Biochemist: The target is a bacterial ACT domain-containing protein: MAHQVSVFLENKPGRLEKITAVLKEQQLNIRAMTLSTSTAGWGILNLLVDQPERACQVLTETGHPAALREIVVAKMADVPGTLHDMLLLLAKAGLNVQNAYGTVLGDQRSAILVIDVEDAESVQHIFSEAGVETLSTEQVYRI

The starting design is a 64-residue minibinder: MTKEKVREALERLEEWYERSKAEALREGDPAFLSQIDRLYKPIKRQYSAWIRELEEEERRRRRR

The two are predicted to dock like this:
């Protein structure tokens, strides 16, 4: 199962830049990212990187609390309605998606959806039965 | 990675957790509070396990 890195950060100027500088110095490639912040003054940065275990270790060593989280990465055609159809499958199964984000693949005709959910195995199964292509761990880290 | 660096990160995590909870409660944002809790627990477990492993490695080195 592939992993993303989830990082706590303060919602203050310069915090995101410090995290990305650590990754740059370690030559870790960020394939996709999302940032969620609130009026409560805190944020969560989700990172899809080529070496998530190493990223998690170096972020910890530099004082940035981080965890690996299991994800499912689904391949989708870059056409209207595809995302809705996938999310509808999960909703019908009663699965609560914690976070989801997407990026375009290098072929420029398809995209991926990264899904952060408590039960990644159930999502994998549901997508397999519905004919939704998911990426292997090796495929995810090659994006 | 050293035990001291993991302990420093854990201390920073605990400070963030307490401040995040206080701010989330003040703002009435239970969904974000739930998300903070869900991230905190796995990080705490991971850091605790890393500290135990590093302490075990120290004991092995001292016994040689």
């Amino acid at each position: 199962m592939a992993h993303q890195v989830s990082v706590f950060l303060e919602n203050k100027p310069g915090r995101l830049e410090k995290i990305t500088a650590v990754l740059k110095e370690q030559q870790l490639n960020i394939r996709a990212m999302t940032l969620s912040t609130s009026t409560a003054g805190w944020g969560i940065l989700n990172l899809l990187v080529d070496q998530p275990e190493r990223a998690c270790q170096v972020l910890t060593e530099t004082g940035h609390p981080a965890a690996l989280r299991e994800i499912v990465v689904a391949k989708m055609a870059d056409v209207p309605g595809t995302l809705h159809d996938m999310l509808l499958l999960l909703a019908k199964a009663g699965l609560n998606v914690q976070n989801a984000y997407g990026t375009v693949l290098g072929d420029q005709r398809s995209a991926i959806l990264v899904i952060d959910v408590e039960d990644a195995e159930s999502v994998q199964h549901i997508f397999s039965e519905a004919g939704v292509e998911t990426l292997s761990t090796e495929q995810v880290y090659r994006i | 990675m050293t035990k001291e660096k993991v302990r420093e990160a854990l201390e920073r995590l605990e400070e963030w957790y307490e401040r995040s909870k206080a701010e989330a409660l003040r703002e009435g944002d239970p969904a974000f509070l739930s998300q903070i809790d869900r991230l905190y627990k796995p990080i705490k477990r991971q850091y605790s396990a890393w500290i135990r492993e590093l302490e075990e490695e120290e004991r092995r080195r001292r016994r040689r």

How does it sit?

Structural biologist: Two helices lie against the target. On the first, L13 and W16 meet target F8, and W16 and S20 meet target W42. On the second, L39 and I43 also cover target F8, while Q46 and Y47 hydrogen-bond to the target's backbone. These structures and all binding effects are computed, not measured, and may be mistaken.

Biochemist: The first step is A9P+R12L+R38L. A9 touches target T60, R12 touches target G63, and R38 hydrogen-bonds to target Q98. Suppose these replacements were present. Would the binder be poorer?

Structural biologist: No, it is predicted to be better, and becomes the parent sequence. P9 spreads over target T60, G63 and P65, L12 meets target P65, and L38 makes little contact. Nonpolar cover around target P65 may help, though no replacement is isolated.

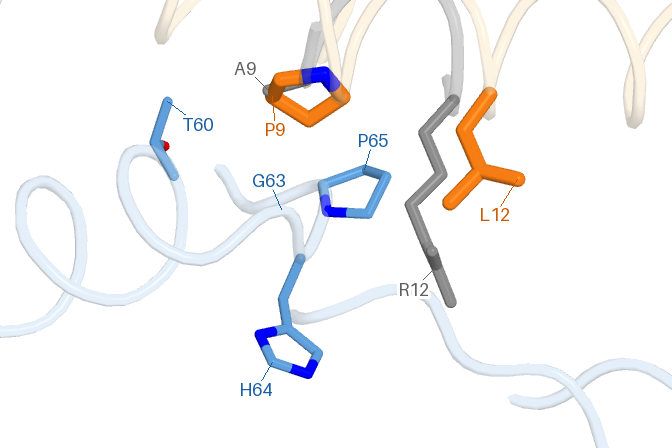
A9P+R12L near target T60, G63 and P65, with old side chains gray, new ones orange and target residues blue. Each close-up shows one of several predicted models, with close polar atoms joined by dashes; the description keeps to bonds found in a majority of the models.

Biochemist: M1 touches target Q57 and E61, and Y47 hydrogen-bonds to target T60 and A66. Does M1S+Y47M weaken binding?

Structural biologist: Yes, predicted binding is far weaker, with no reliable pose. Methionine lacks tyrosine's hydroxyl, a plausible cause, but M1S may contribute.

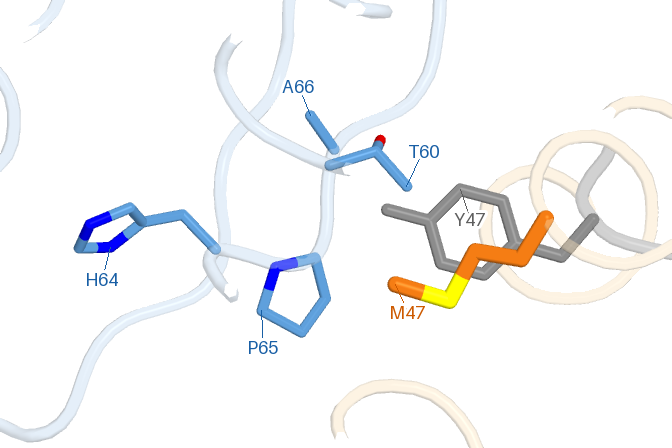
Y47M near target T60, P65 and A66.

Biochemist: K5 rests on target E61, and Q35 grazes target W42. Is K5Y+Q35V likely to hurt?

Structural biologist: Yes, it likely hurts badly. The binder's placement becomes uncertain, so contacts cannot explain it, though losing a positive charge near target E61 might matter.

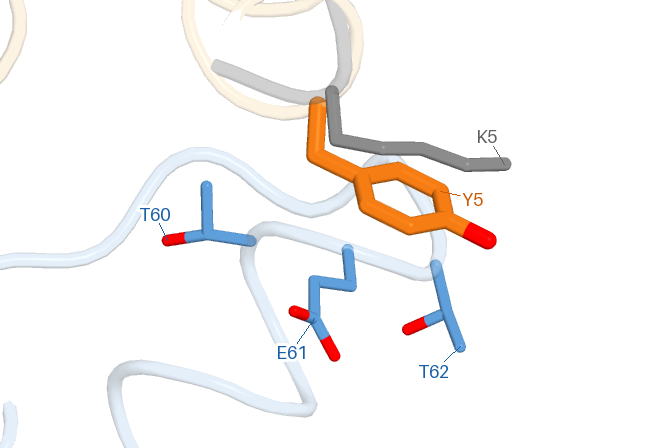
K5Y, laid onto the earlier pose, near target T60 and E61.

Biochemist: Suppose M1N+Q46T were present, changing M1 beside target E61, and Q46, which hydrogen-bonds to the backbone of target A66 and L68. Would binding be poorer?

Structural biologist: Yes, far poorer in the prediction, which finds no convincing arrangement. Threonine may be too short to reach that strand, although M1 changes too.

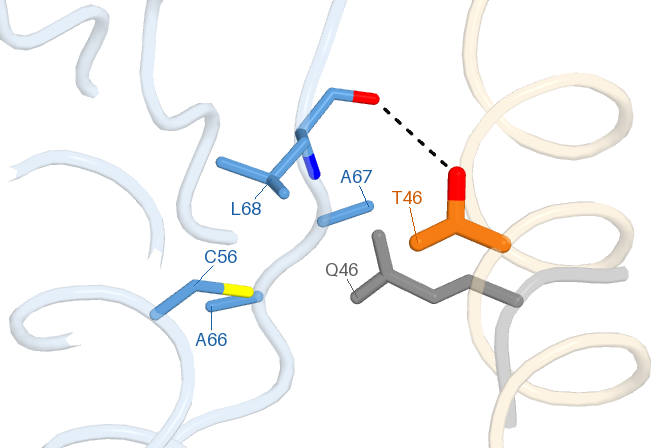
Q46T near target A66, A67 and L68.

Biochemist: L13 touches target P65, while E23 currently has no stable contact. Does L13Q+E23P weaken binding?

Structural biologist: Yes, it is computed to be much weaker. Q13 still meets target F8 and P65, and P23 has no steady partner. A polar amide may suit that nonpolar patch poorly, or proline may disrupt the first helix.

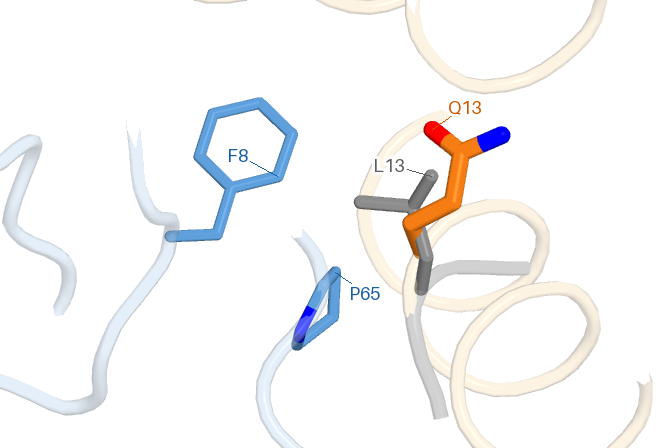
L13Q near target F8 and P65.

Biochemist: Could you tell me whether M1L+Y47I hurts, given that M1 lies on target E61 and Y47 on target T60 and P65?

Structural biologist: It likely hurts greatly, leaving no trustworthy pose. Being nonpolar is apparently insufficient at one or both positions; isoleucine cannot supply tyrosine's hydrogen bonds.

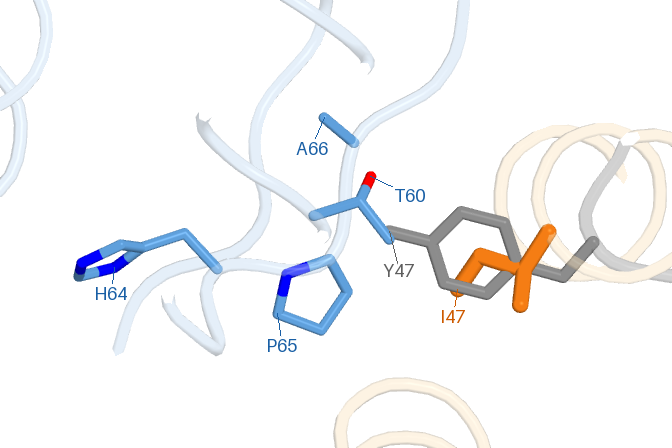
Y47I near target T60, P65 and A66.

Biochemist: S20 now only brushes target W42, and S34 has no steady partner. Would S20A+S34A make a poorer binder?

Structural biologist: No, a better one by prediction, and it becomes the parent sequence. A20 settles against target W42, W16 gains target L9, E10 and P65, and A34 stays uninvolved. Alanine favors helices, so either replacement could help.

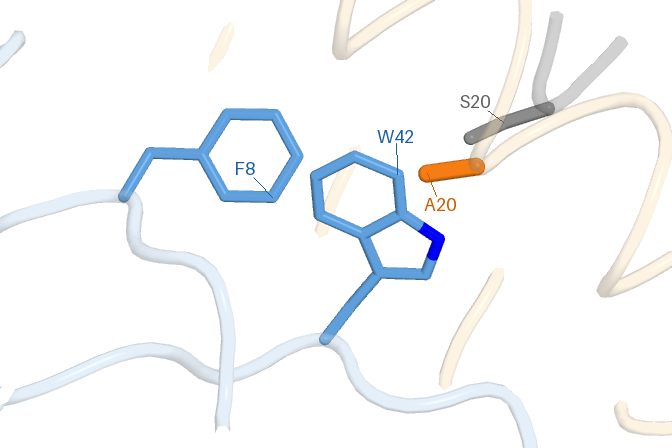
S20A near target F8 and W42.

Biochemist: V6 skims target T60, and L12 now skims target G63 and P65. Does V6A+L12K weaken binding?

Structural biologist: Yes, modelled binding is far weaker, without a dependable pose. Such marginal contacts do not explain so large a loss.

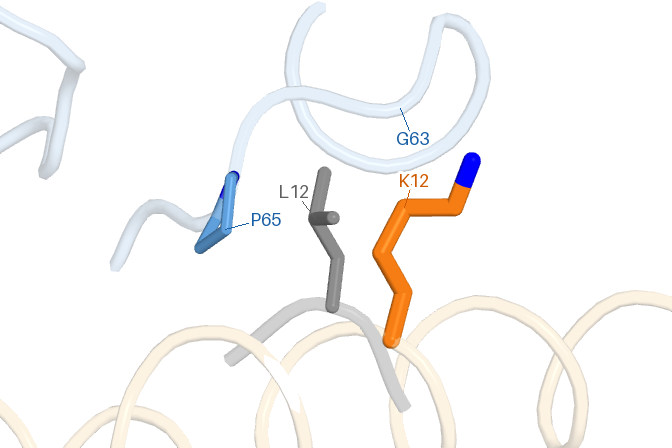
L12K near target G63 and P65.

Biochemist: M1 meets target Q57 and E61, while E23 now touches target A40 and hydrogen-bonds to target W42. Is M1H+E23W likely to hurt?

Structural biologist: Yes, severe harm is expected, and no clear placement emerges. Tryptophan is bulky and cannot accept glutamate's hydrogen bond, but M1H could also be responsible.

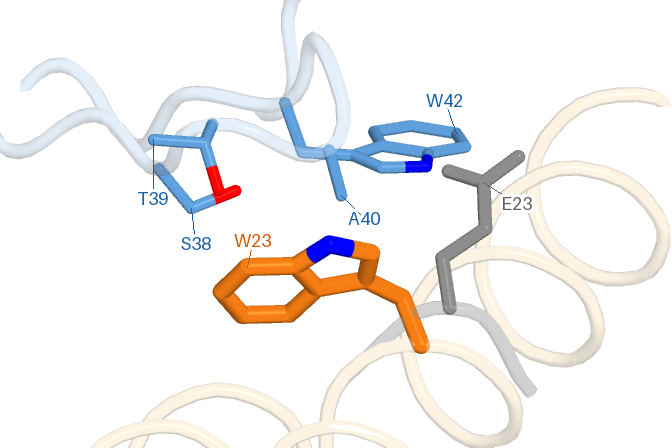
E23W near target A40 and W42.

Biochemist: Q35 now hydrogen-bonds to target S36, and the binder's P42 grazes target A67 and R69. Suppose Q35P+P42D were present. Would binding be poorer?

Structural biologist: No, predicted binding improves, giving a new parent sequence. D42 forms a salt bridge with target R69, while P35 just brushes target I44. The charge pairing is a plausible reason, though moving a proline may also affect the second helix.

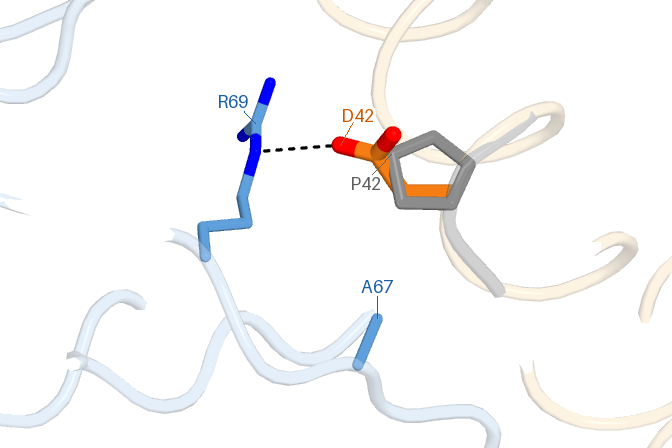
P42D near target A67 and R69.

Biochemist: L12 lightly touches target G63 and P65, and L38 rests on target Q98. Does L12R+L38R weaken binding?

Structural biologist: No, computed binding is about unchanged, so the parent sequence stays. R12 hydrogen-bonds to the backbone of target G63. R38 pairs with target D116 but approaches the positive target R69, so gains and costs may cancel.

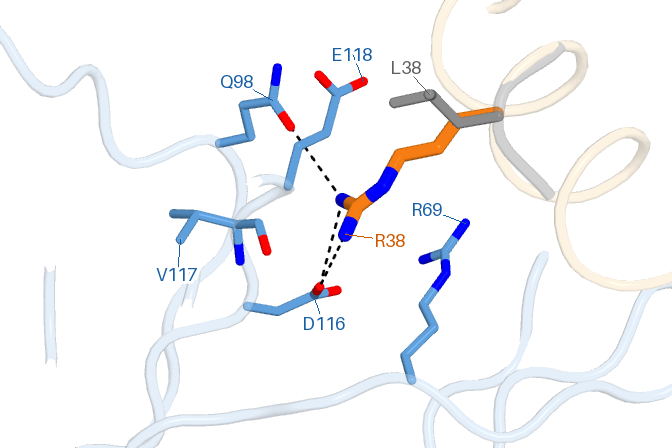
L38R near target R69, D116 and E118.

Biochemist: V6 skims target T60, and W16 spans target F8, L9, E10, W42 and P65. Could you say whether V6Y+W16T hurts?

Structural biologist: It likely hurts a great deal. Y6 hardly engages, T16 keeps only target F8 and W42, and M1 loses target E61. Threonine probably leaves too much of the patch uncovered, though Y6 may share the blame.

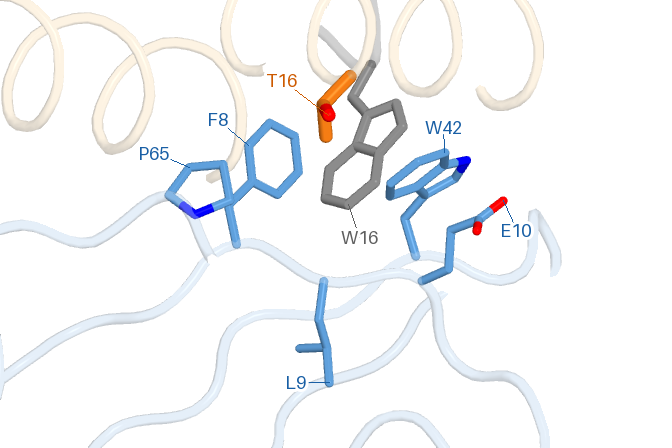
W16T near target F8, W42 and P65.

Biochemist: Suppose W16M+L38R+R62G were present, with W16 leaving that patch, L38 leaving target Q98, and R62 having no steady contact. Would binding be poorer?

Structural biologist: No, it is predicted to be about as good, and the parent sequence stays. M16 keeps all those partners except target E10, R38 pairs with target D116, and G62 stays free. Long, nonpolar methionine may substitute for tryptophan better than threonine does.

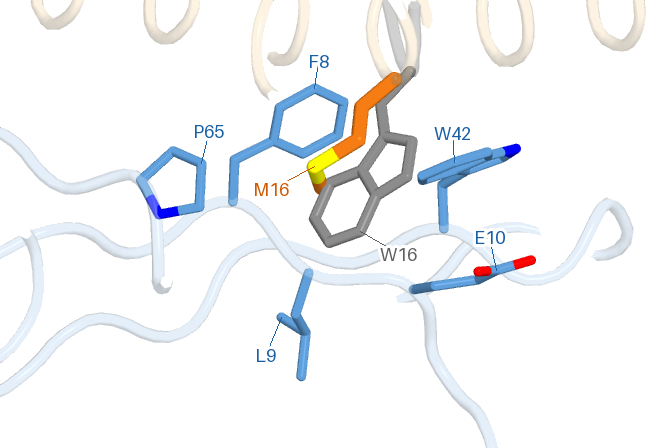
W16M near target F8, L9, W42 and P65.

Biochemist: P30 has no stable contact, and L38 still meets target Q98. Does P30Y+L38R weaken binding?

Structural biologist: No, modelled binding is stronger, and this becomes the parent sequence. R38 pairs with target D116 and hydrogen-bonds to target Q98, while Y30 finds no steady partner. Earlier steps containing L38R come out level, so Y30 may help indirectly, or their other replacements may mask a gain.

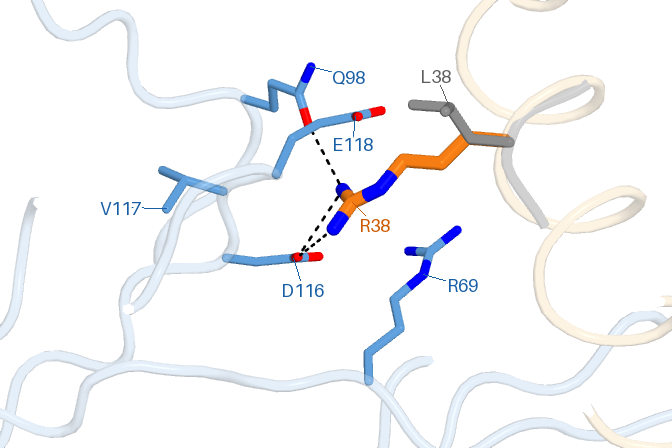
L38R near target R69, Q98 and D116.

Biochemist: R19 lies against target W42, and W50 against target C56 and T60. Is R19G+W50Y likely to hurt?

Structural biologist: Yes, it likely does. G19 scarcely reaches target W42, Y50 has no lasting contact, and E23 loses its hydrogen bond. Both smaller residues probably give up useful packing.

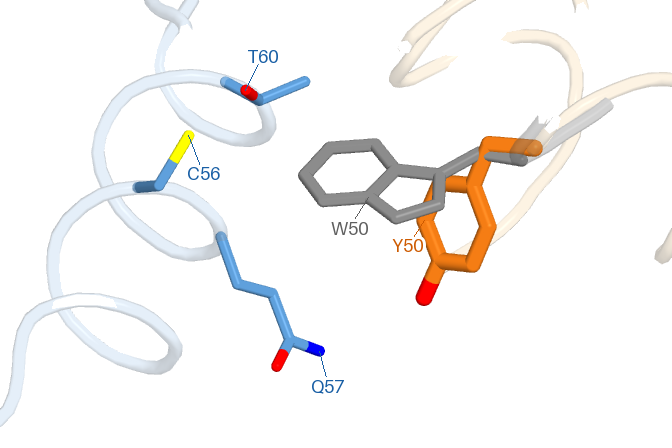
W50Y near target C56, Q57 and T60.

Biochemist: P9 covers target T60, G63 and P65, R38 pairs with target D116, and I43 covers target P65 through A67. Would P9L+R38Q+I43E make a poorer binder?

Structural biologist: Yes, a far poorer one by prediction, with its position unresolved. Burying glutamate on a nonpolar surface could be costly, as could losing the salt bridge or proline's fit.

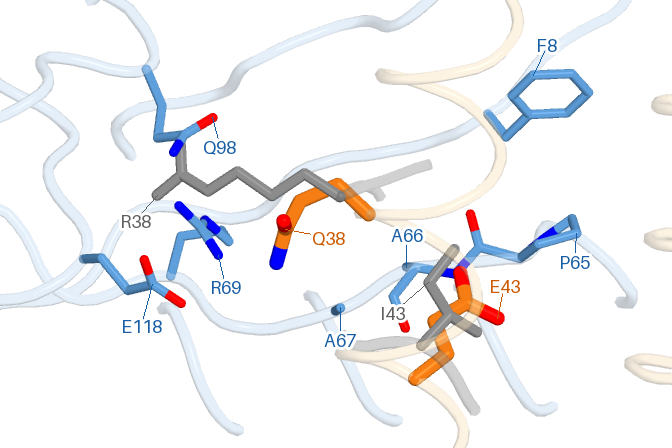
I43E+R38Q near target P65, A67, R69 and Q98.

Biochemist: A20 touches target W42, and E23 hydrogen-bonds to it. Does A20M+E23R weaken binding?

Structural biologist: Yes, it is expected to be weaker. Both new residues merely graze target A40, and R19 also loses target W42. That ring seems to prefer a small neighbor and a hydrogen-bond acceptor.

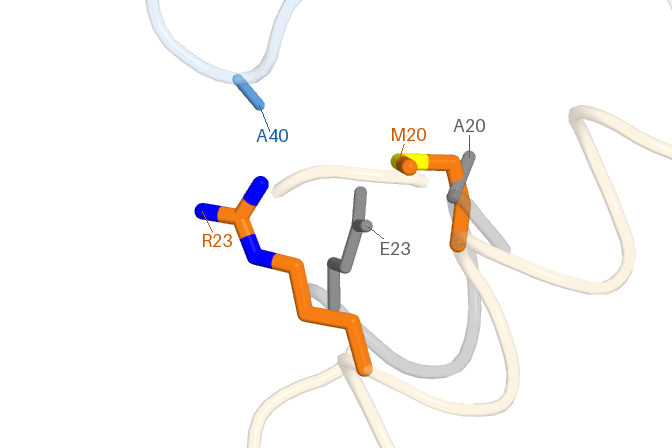
A20M+E23R near target A40, with the old binder laid onto the new pose.

Biochemist: Which design is best overall?

Structural biologist: The one carrying A9P+R12L+S20A+P30Y+S34A+Q35P+P42D, with R38 restored. It is predicted to bind far better than the start, with a confidently modelled interface: MTKEKVREPLELLEEWYERAKAEALREGDYAFLAPIDRLYKDIKRQYSAWIRELEEEERRRRRR

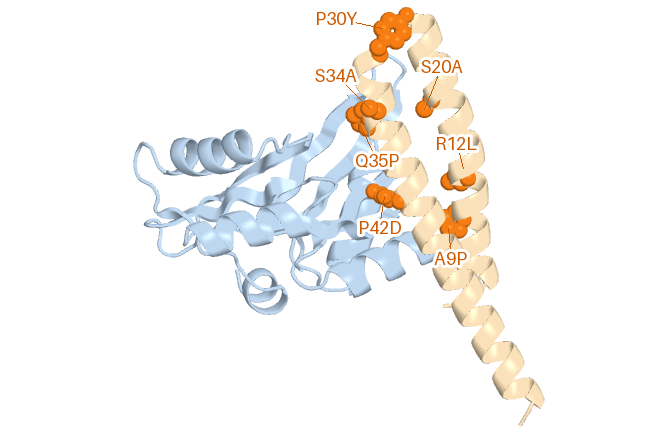
The final complex, with the target pale blue, the binder pale orange and side chains differing from the start as orange spheres.

Biochemist: What does this target want from a binder?

Structural biologist: The predictions favor nonpolar cover over target F8, W42 and P65, supplied by P9, L13, a large side chain at 16, small A20, F32, L39 and I43. Around that, they favor hydrogen bonds from E23, Q46 and Y47, with D42 facing target R69 and R38 facing target D116. M1 and W50 rest on the target's helix.

They disfavor polar residues at 13 or 43, small ones at 16 or 19, shrinking W50, and replacing M1 or those hydrogen-bonding residues. Because every step combines replacements, each single-position preference remains an inference.